User: A phenylalanine sits amid a largely helical site on DCN1-like protein, and I want to understand what a nanobody needs to bind there.

The target is: MEKLKALLPRLEQELKDTAKFKDFYQFTFTFAKNPGQKGLDLEMAVAYWKLVLSGRFKFLDLWNTFLLEHHKRSIPRDTWNLLLDFGNTIADDMSNYDEEGAWPVLIDDFVEYARPVVTGGKRRNF

The starting nanobody is: EVQLVESGGGVVQPGGSLRLSCAASGFTSGPKVMYWYRQAAGIERELIASILSWGLAIYVDSVKGRFTISRDNSENTMYLQMNSLRAEDTGLYYCAAIPSWYSDDESDGYWGQGTLVTVSS

This is the structural model for those sequences.
Amino acid sequence: MEKLKALLPRLEQELKDTAKFKDFYQFTFTFAKNPGQKGLDLEMAVAYWKLVLSGRFKFLDLWNTFLLEHHKRSIPRDTWNLLLDFGNTIADDMSNYDEEGAWPVLIDDFVEYARPVVTGGKRRNF
Amino acid sequence: EVQLVESGGGVVQPGGSLRLSCAASGFTSGPKVMYWYRQAAGIERELIASILSWGLAIYVDSVKGRFTISRDNSENTMYLQMNSLRAEDTGLYYCAAIPSWYSDDESDGYWGQGTLVTVSS
């Protein structure tokens, strides 16, 4: 944690490059994970997301709350990688989310949890 | 086939310098990250330095300021410049690489055979 945190101020200019940031974000999973484990422990995932996605993912706090409430144990690499893509494409009310898309089940579950919260619990009536 | 081949190990006195090389071959595109590990007798292998394809380098505290990792993507070669060597730097030095961020298994990484560094008076 601390080694990566110490680097962030020095990387500020380079991480404005979208491709370098994506590479750094994906590297962060490998850096943070315990050797020999496939997934990243939830506590570590939440801490590293707060470190690297602060100011970059509008639903960061809601996402972390959802994971902690649902007693998730570890985060798969594909969920880690795709969360960045999700955050970059999702509308504020999540209206453009495709439940039949190639999203991980955990992100599907998050959208179901989050949609009432971000819309104030209202659904459109026709 | 992917291969990593280390070279440049040897015997050196304390305070001396060595430069290790790791030649990578068989990658379809360059590896995403390359590493140097070392293993002293009776101790588990430890990561000492990492370098991303765009040049970001990360060091453990015990080598920071003394060792410099670099990579030449045009030659698919990684280097470790080791200065101010100490007896505690003695060990077998391994090159490792991960070709992709999309694999869920660390065993998808590749390892060299190691090159021996001995620091003795």

Model: Every structure and binding effect we discuss is computed, not measured. Numbering runs sequentially along each chain. Swaps are always in the binder, and each mutant is compared with the parent, the best design so far.

User: Binder Ile58, in CDR2, rests against target Leu7, Phe27 and Phe31, while Ser103 in CDR3 grazes target Arg77. Would I58F/S103Y outcompete the parent?

Model: No, it is predicted to lose heavily. No reliable binding arrangement emerges. A ring at 58 may crowd the target's phenylalanines, but either swap could be responsible.

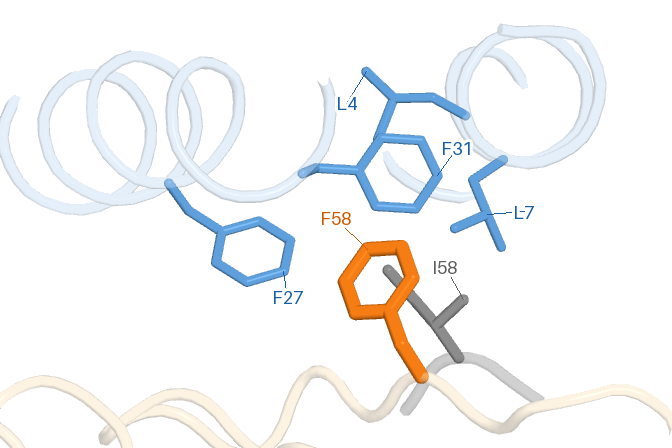
I58F beside target Leu7, Phe27 and Phe31, with the old side chain gray, the new one orange and target residues blue. Here and below, any dashes link polar atoms that lie close in one sampled model; the text goes by what most predictions agree on, which may be fewer bonds.

User: I58V/G109Y changes the same isoleucine and a CDR3 glycine with no lasting contact. Where does it stand?

Model: About level with the parent in predicted binding. Val58 keeps target Phe27 and Phe31 but loses Leu7, and Tyr109 only brushes target Thr30. Binder Asp61 gains a salt bridge to target Lys3 while binder Trp54 loses its hydrogen bond to target Asp23, so the changes may cancel.

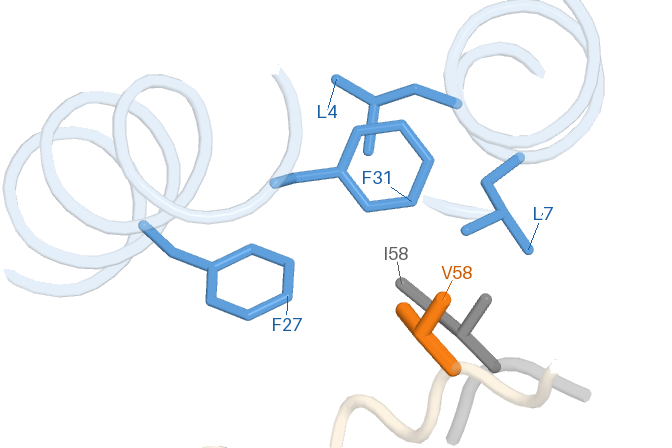
I58V with target Leu7, Phe27 and Phe31.

User: Besides bonding to Asp23, CDR2's Trp54 lies against target Leu11, Glu14, Leu15 and Lys20. Is W54Y/I58S, which also replaces that isoleucine, an upgrade?

Model: No, it is a large predicted downgrade, with no dependable placement. Both replacements are smaller and more polar, which probably leaves the target's oily surface poorly covered.

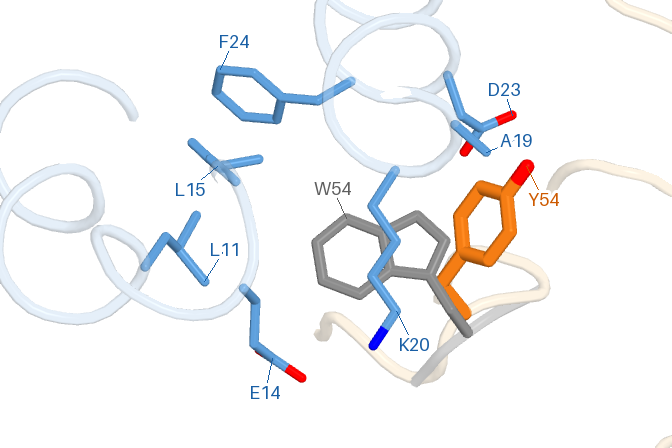
W54Y overlaid on the parent's pose, near target Leu11, Glu14, Leu15, Lys20 and Asp23.

User: CDR2's Tyr59 skims target Lys3, and CDR3's Asp104 skims target Lys38, Arg77 and Asp78. Would Y59R/D104Q beat the parent?

Model: No, it is expected to lose. Its position on the target is uncertain, though arginine near Lys3 could bring repulsion.

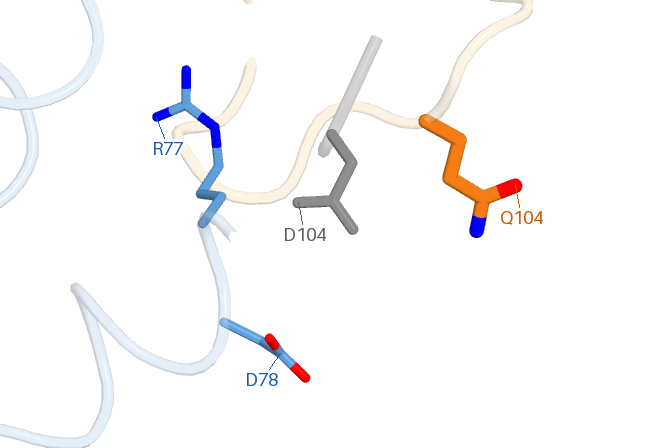
D104Q overlaid on the parent's pose, near target Arg77 and Asp78.

User: CDR2's Leu56 meets target Leu11 and Phe24, and CDR3's Glu106 forms a salt bridge with target Lys33. Where does L56I/D104G/E106D stand?

Model: Behind the parent in the predictions, without a settled pose. Earlier branching at 56, a looser loop at 104 or a shorter reach toward Lys33 could each contribute.

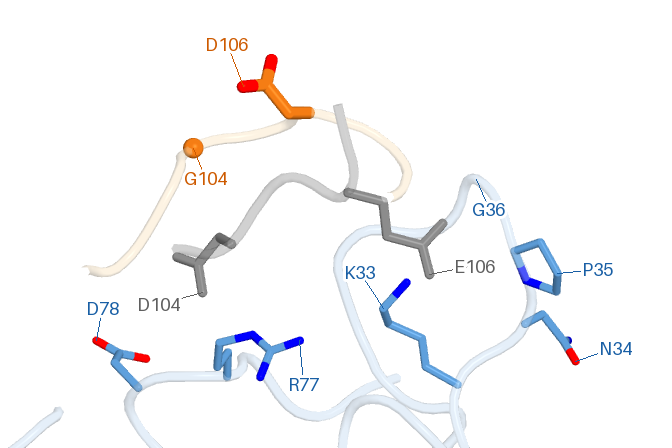
E106D and D104G overlaid on the parent's pose, near target Lys33, Arg77 and Asp78.

User: I58F/D104W replaces the isoleucine on target Phe27 and Phe31 and the aspartate skimming target Arg77. Is it an upgrade?

Model: No, predicted binding falls sharply, and the complex cannot be modelled with confidence. Both mutants carrying Phe58 fare badly, which suggests limited room there, although neither isolates that swap.

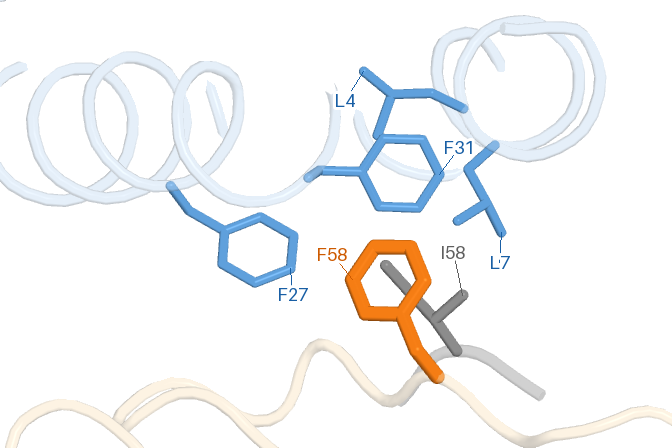
I58F among target Leu4, Leu7, Phe27 and Phe31.

User: In CDR1, Lys32 grazes target Asp23 and Val33 grazes target Phe27. CDR3's Pro99 has no stable contact. Would K32R/V33P/P99V outcompete the parent?

Model: Yes, the prediction is that it would, so it becomes the parent. Pro33 settles against Asp23, Arg32 still only grazes it, and Val99 stays clear. Binder Tyr35 and Ser50 gain packing on target Phe27, although binder Trp101 leaves that ring and both Trp54 and Trp101 lose hydrogen bonds to Asp23. Adding one proline and removing another may reshape the loops favorably.

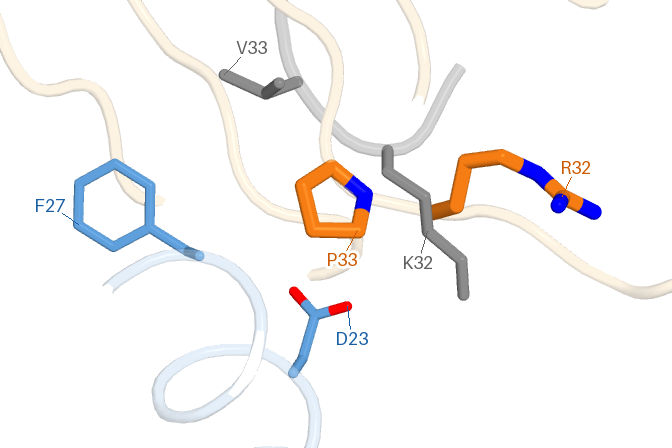
V33P and K32R with target Asp23 and Phe27.

User: CDR1's Tyr35 now covers target Phe27 and Thr30, hydrogen bonding to the latter. CDR2's Leu52 touches target Asp23, Phe24 and Phe27. Where does Y35N/L52V stand?

Model: Far behind the new parent, as computed, with no trustworthy pose. Shrinking both side chains probably leaves gaps around Phe27.

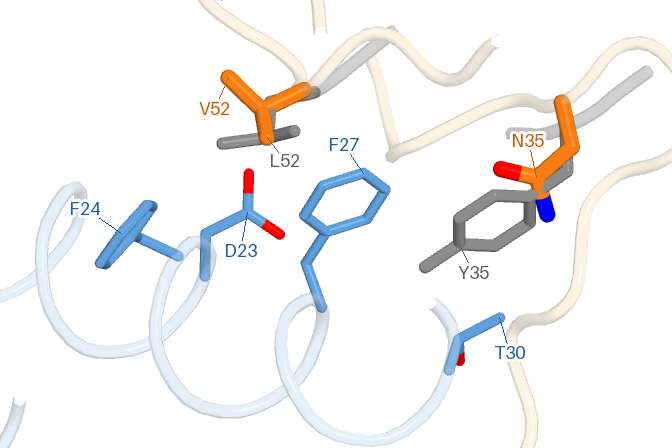
L52V and Y35N with target Asp23, Phe24, Phe27 and Thr30.

User: Y35Q/S103N changes that tyrosine and a serine now brushing target Asp78. Is it an upgrade?

Model: No, it is a steep predicted downgrade. Gln35 hardly reaches target Phe27 and Thr30, Asn103 merely skims target Arg77, and binder Pro33, Ile98 and Trp101 each lose packing. Glutamine alone seems a poor substitute for the ring's broad face.

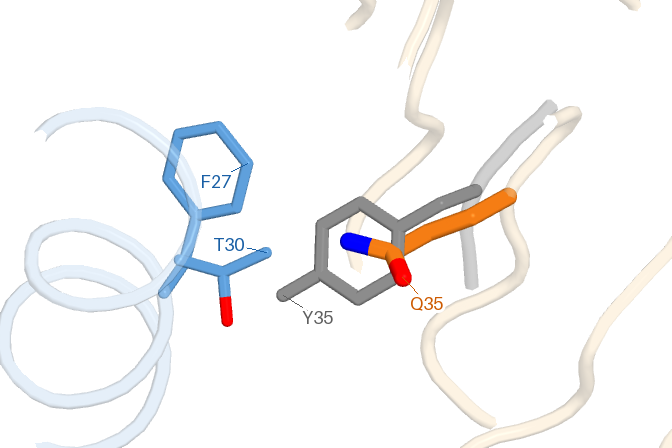
Y35Q with target Phe27 and Thr30.

User: Binder Tyr35 and CDR2's Ser50 share target Phe27, while binder Trp54 contacts target Glu14, Lys20 and Asp23 and bonds to Lys20's backbone. Would Y35S/S50Y/W54Y beat the parent?

Model: No, it is expected to lose by a wide margin. No convincing complex forms in the model, so lost surface at 35 and 54 and crowding at 50 remain guesses.

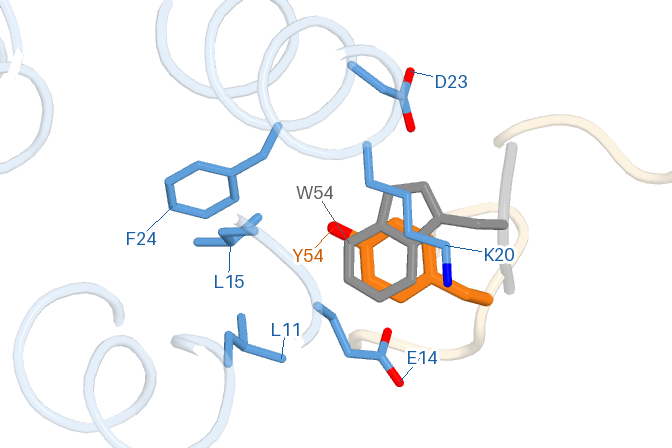
W54Y with target Leu11, Glu14, Leu15, Lys20 and Asp23.

User: Binder Ile58 now touches target Leu7 and Phe27. In CDR3, Ile98 leans on target Arg77 and Tyr102 grazes target Asp78. Where does I58V/I98V/Y102D stand?

Model: Roughly level with the parent in modelled binding. Val58 meets target Phe27 and Phe31, Val98 keeps Arg77, and Asp102 finds no steady partner. The valines seem to preserve enough packing, and this parent's Tyr102 has little contact to lose.

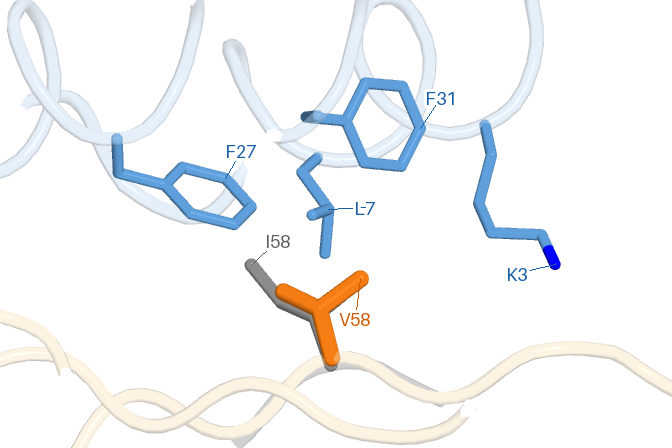
I58V with target Lys3, Leu7, Phe27 and Phe31.

User: P31D/I58V pairs the same isoleucine swap with one at a CDR1 proline that has no lasting contact. Is it an upgrade?

Model: Yes, it is a predicted upgrade, and both swaps carry forward. Val58 contacts target Phe27 and Phe31, while Asp31 only brushes target Asp23. Binder Trp54 regains target Leu11, and binder Tyr102 gains a hydrogen bond to target Lys22. Since the earlier Val58 mutants come out level, Asp31 may be helping, though its own contact does not explain how.

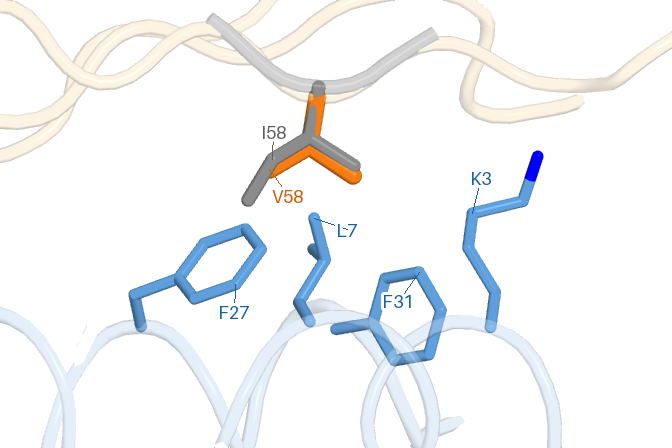
I58V beside target Leu7, Phe27 and Phe31.

User: Binder Ile98 still leans on target Arg77. CDR3's Trp101 rests on target Gln26 and bonds through its backbone to target Asn81. Would I98V/W101Q outcompete the parent?

Model: Yes, it is predicted to, and it becomes the parent. Both new residues keep those contacts, Gln101 adds another hydrogen bond to Asn81, and framework Leu47 picks up target Phe31. An amide plausibly suits this polar patch better than a bulky ring, but the two swaps are not separated.

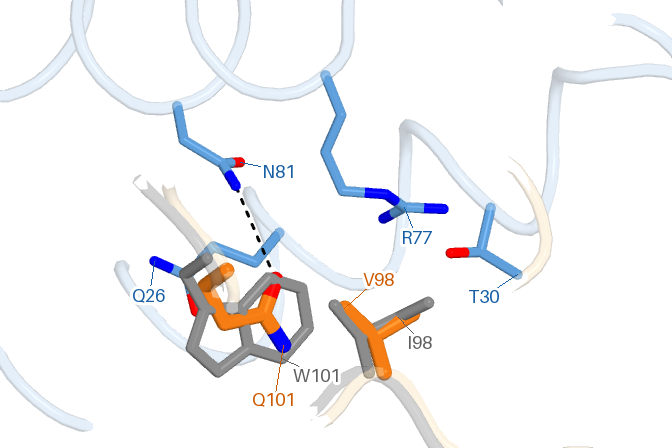
W101Q and I98V with target Gln26, Thr30, Arg77 and Asn81.

User: CDR2's Ser53 hydrogen bonds to target Asp23 through both backbone and side chain, and binder Leu56 covers target Leu11 and Phe24. Where does S53Y/L56V stand?

Model: Far behind in predicted binding, with no reliable placement. Tyrosine probably cannot reproduce serine's close bonding, and valine may fall short of the hydrophobic patch.

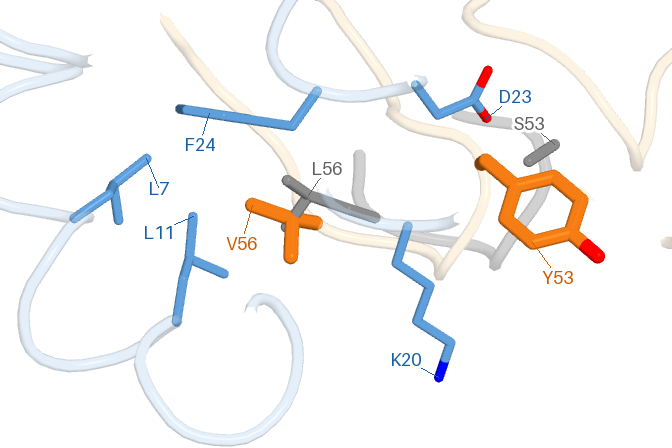
S53Y and L56V with target Leu11, Lys20, Asp23 and Phe24.

User: Binder Pro33 sits against target Asp23 and Phe27, with binder Tyr35 on Phe27 and Thr30. Is P33H/Y35T an upgrade?

Model: No, it is a predicted sideways move, so the parent stays. Thr35 scarcely reaches Thr30, but His33 contacts target Gln26, Phe27 and Thr30 and hydrogen bonds to Asp23 and Thr30. Histidine appears to take over the tyrosine's job, which could explain why losing Tyr35 is tolerated here.

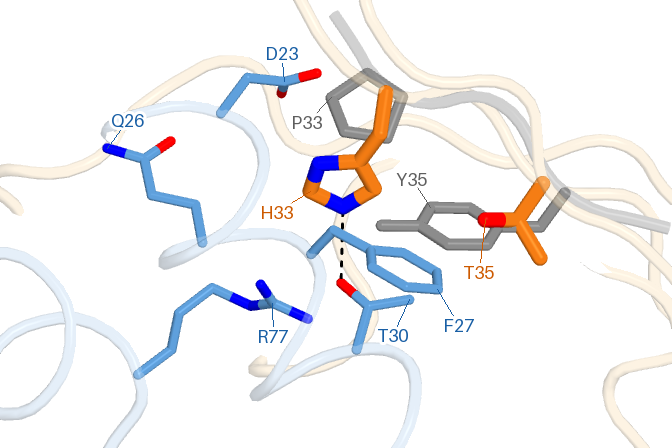
P33H and Y35T with target Asp23, Gln26, Phe27 and Thr30.

User: Binder Asp31 brushes target Asp23, and binder Leu52 spans target Asp23, Phe24 and Phe27. Would D31E/L52I beat the parent?

Model: No, it is expected to lose. Glu31 remains marginal, and Ile52 keeps both phenylalanines, but it and binder Trp54 lose their packing against Asp23. Branching nearer the backbone may spoil CDR2's fit.

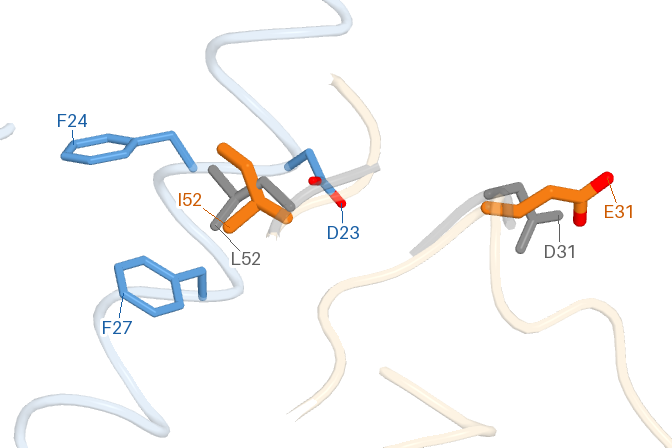
L52I and D31E with target Asp23, Phe24 and Phe27.

User: Binder Tyr102 now bonds to target Lys22 and Asp85 and lies against Asn81 and Leu82. With binder Pro33 on target Asp23 and Phe27, and binder Gln101 on target Gln26 and Asn81, where does P33I/Q101W/Y102D stand?

Model: Behind the parent, by prediction. Ile33 adds Gln26, Trp101 meets target Arg77, Asp78 and Asn81 without glutamine's hydrogen bonds, and Asp102 holds nothing steadily. The lost polar bonds probably outweigh the new packing.

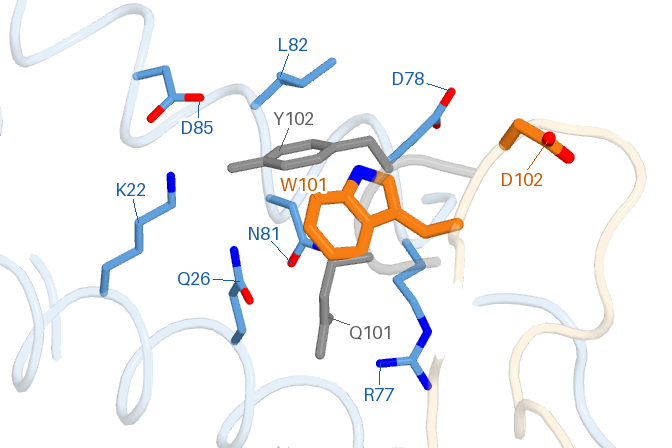
Q101W and Y102D with target Lys22, Gln26, Arg77, Asn81 and Asp85.

User: P33A/Y102D replaces the proline on target Asp23 and Phe27 and the tyrosine bonded to target Lys22 and Asp85. Is it an upgrade?

Model: No, it is a computed downgrade. Ala33 only grazes Asp23, Asp102 is disengaged, and binder Gln101 loses target Gln26 and Asn81. Y102D may cost more than in the earlier level mutant because the tyrosine now has real contacts to lose, though alanine could share the blame.

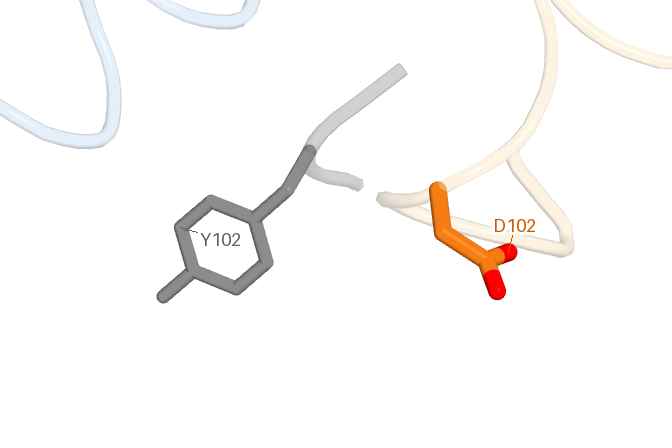
Y102D, with the parent overlaid on the mutant's pose and no target residue near enough to draw.

User: Which design comes out best overall?

Model: The one carrying P31D/K32R/V33P/I58V/I98V/P99V/W101Q. It is predicted to bind far better than the start, and its interface is modelled with confidence.

Its sequence is: EVQLVESGGGVVQPGGSLRLSCAASGFTSGDRPMYWYRQAAGIERELIASILSWGLAVYVDSVKGRFTISRDNSENTMYLQMNSLRAEDTGLYYCAAVVSQYSDDESDGYWGQGTLVTVSS

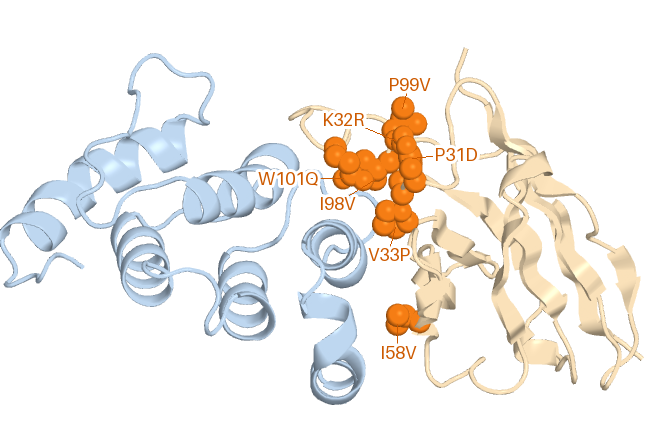
The final complex, with the target pale blue, the binder pale orange and side chains that differ from the start as orange spheres.

User: So what does this target want from a binder?

Model: The predictions favor enclosing target Phe27 with binder Pro33, Tyr35, Ser50, Leu52 and a modest aliphatic residue at 58, either valine or isoleucine. Alongside, binder Trp54 and Leu56 cover the hydrophobic patch of target Leu11, Leu15 and Phe24, and the binder's small Ser53 hydrogen bonds to target Asp23.

On the polar side, they favor hydrogen bonding from CDR3, with Gln101 reaching target Asn81 and Tyr102 reaching target Lys22 and Asp85, while Val98 rests on target Arg77. The binder's acidic Asp61 and Asp108 pair with target Lys3 and Lys33, respectively.

They disfavor mutants with phenylalanine or serine at 58, tyrosine at 50, 53 or 54, or valine or isoleucine at 52 or 56. They also argue against removing an engaged Tyr102, or losing Tyr35 unless a neighbor such as His33 takes up its contacts. Because every mutant combines swaps, these preferences for individual positions remain inferences.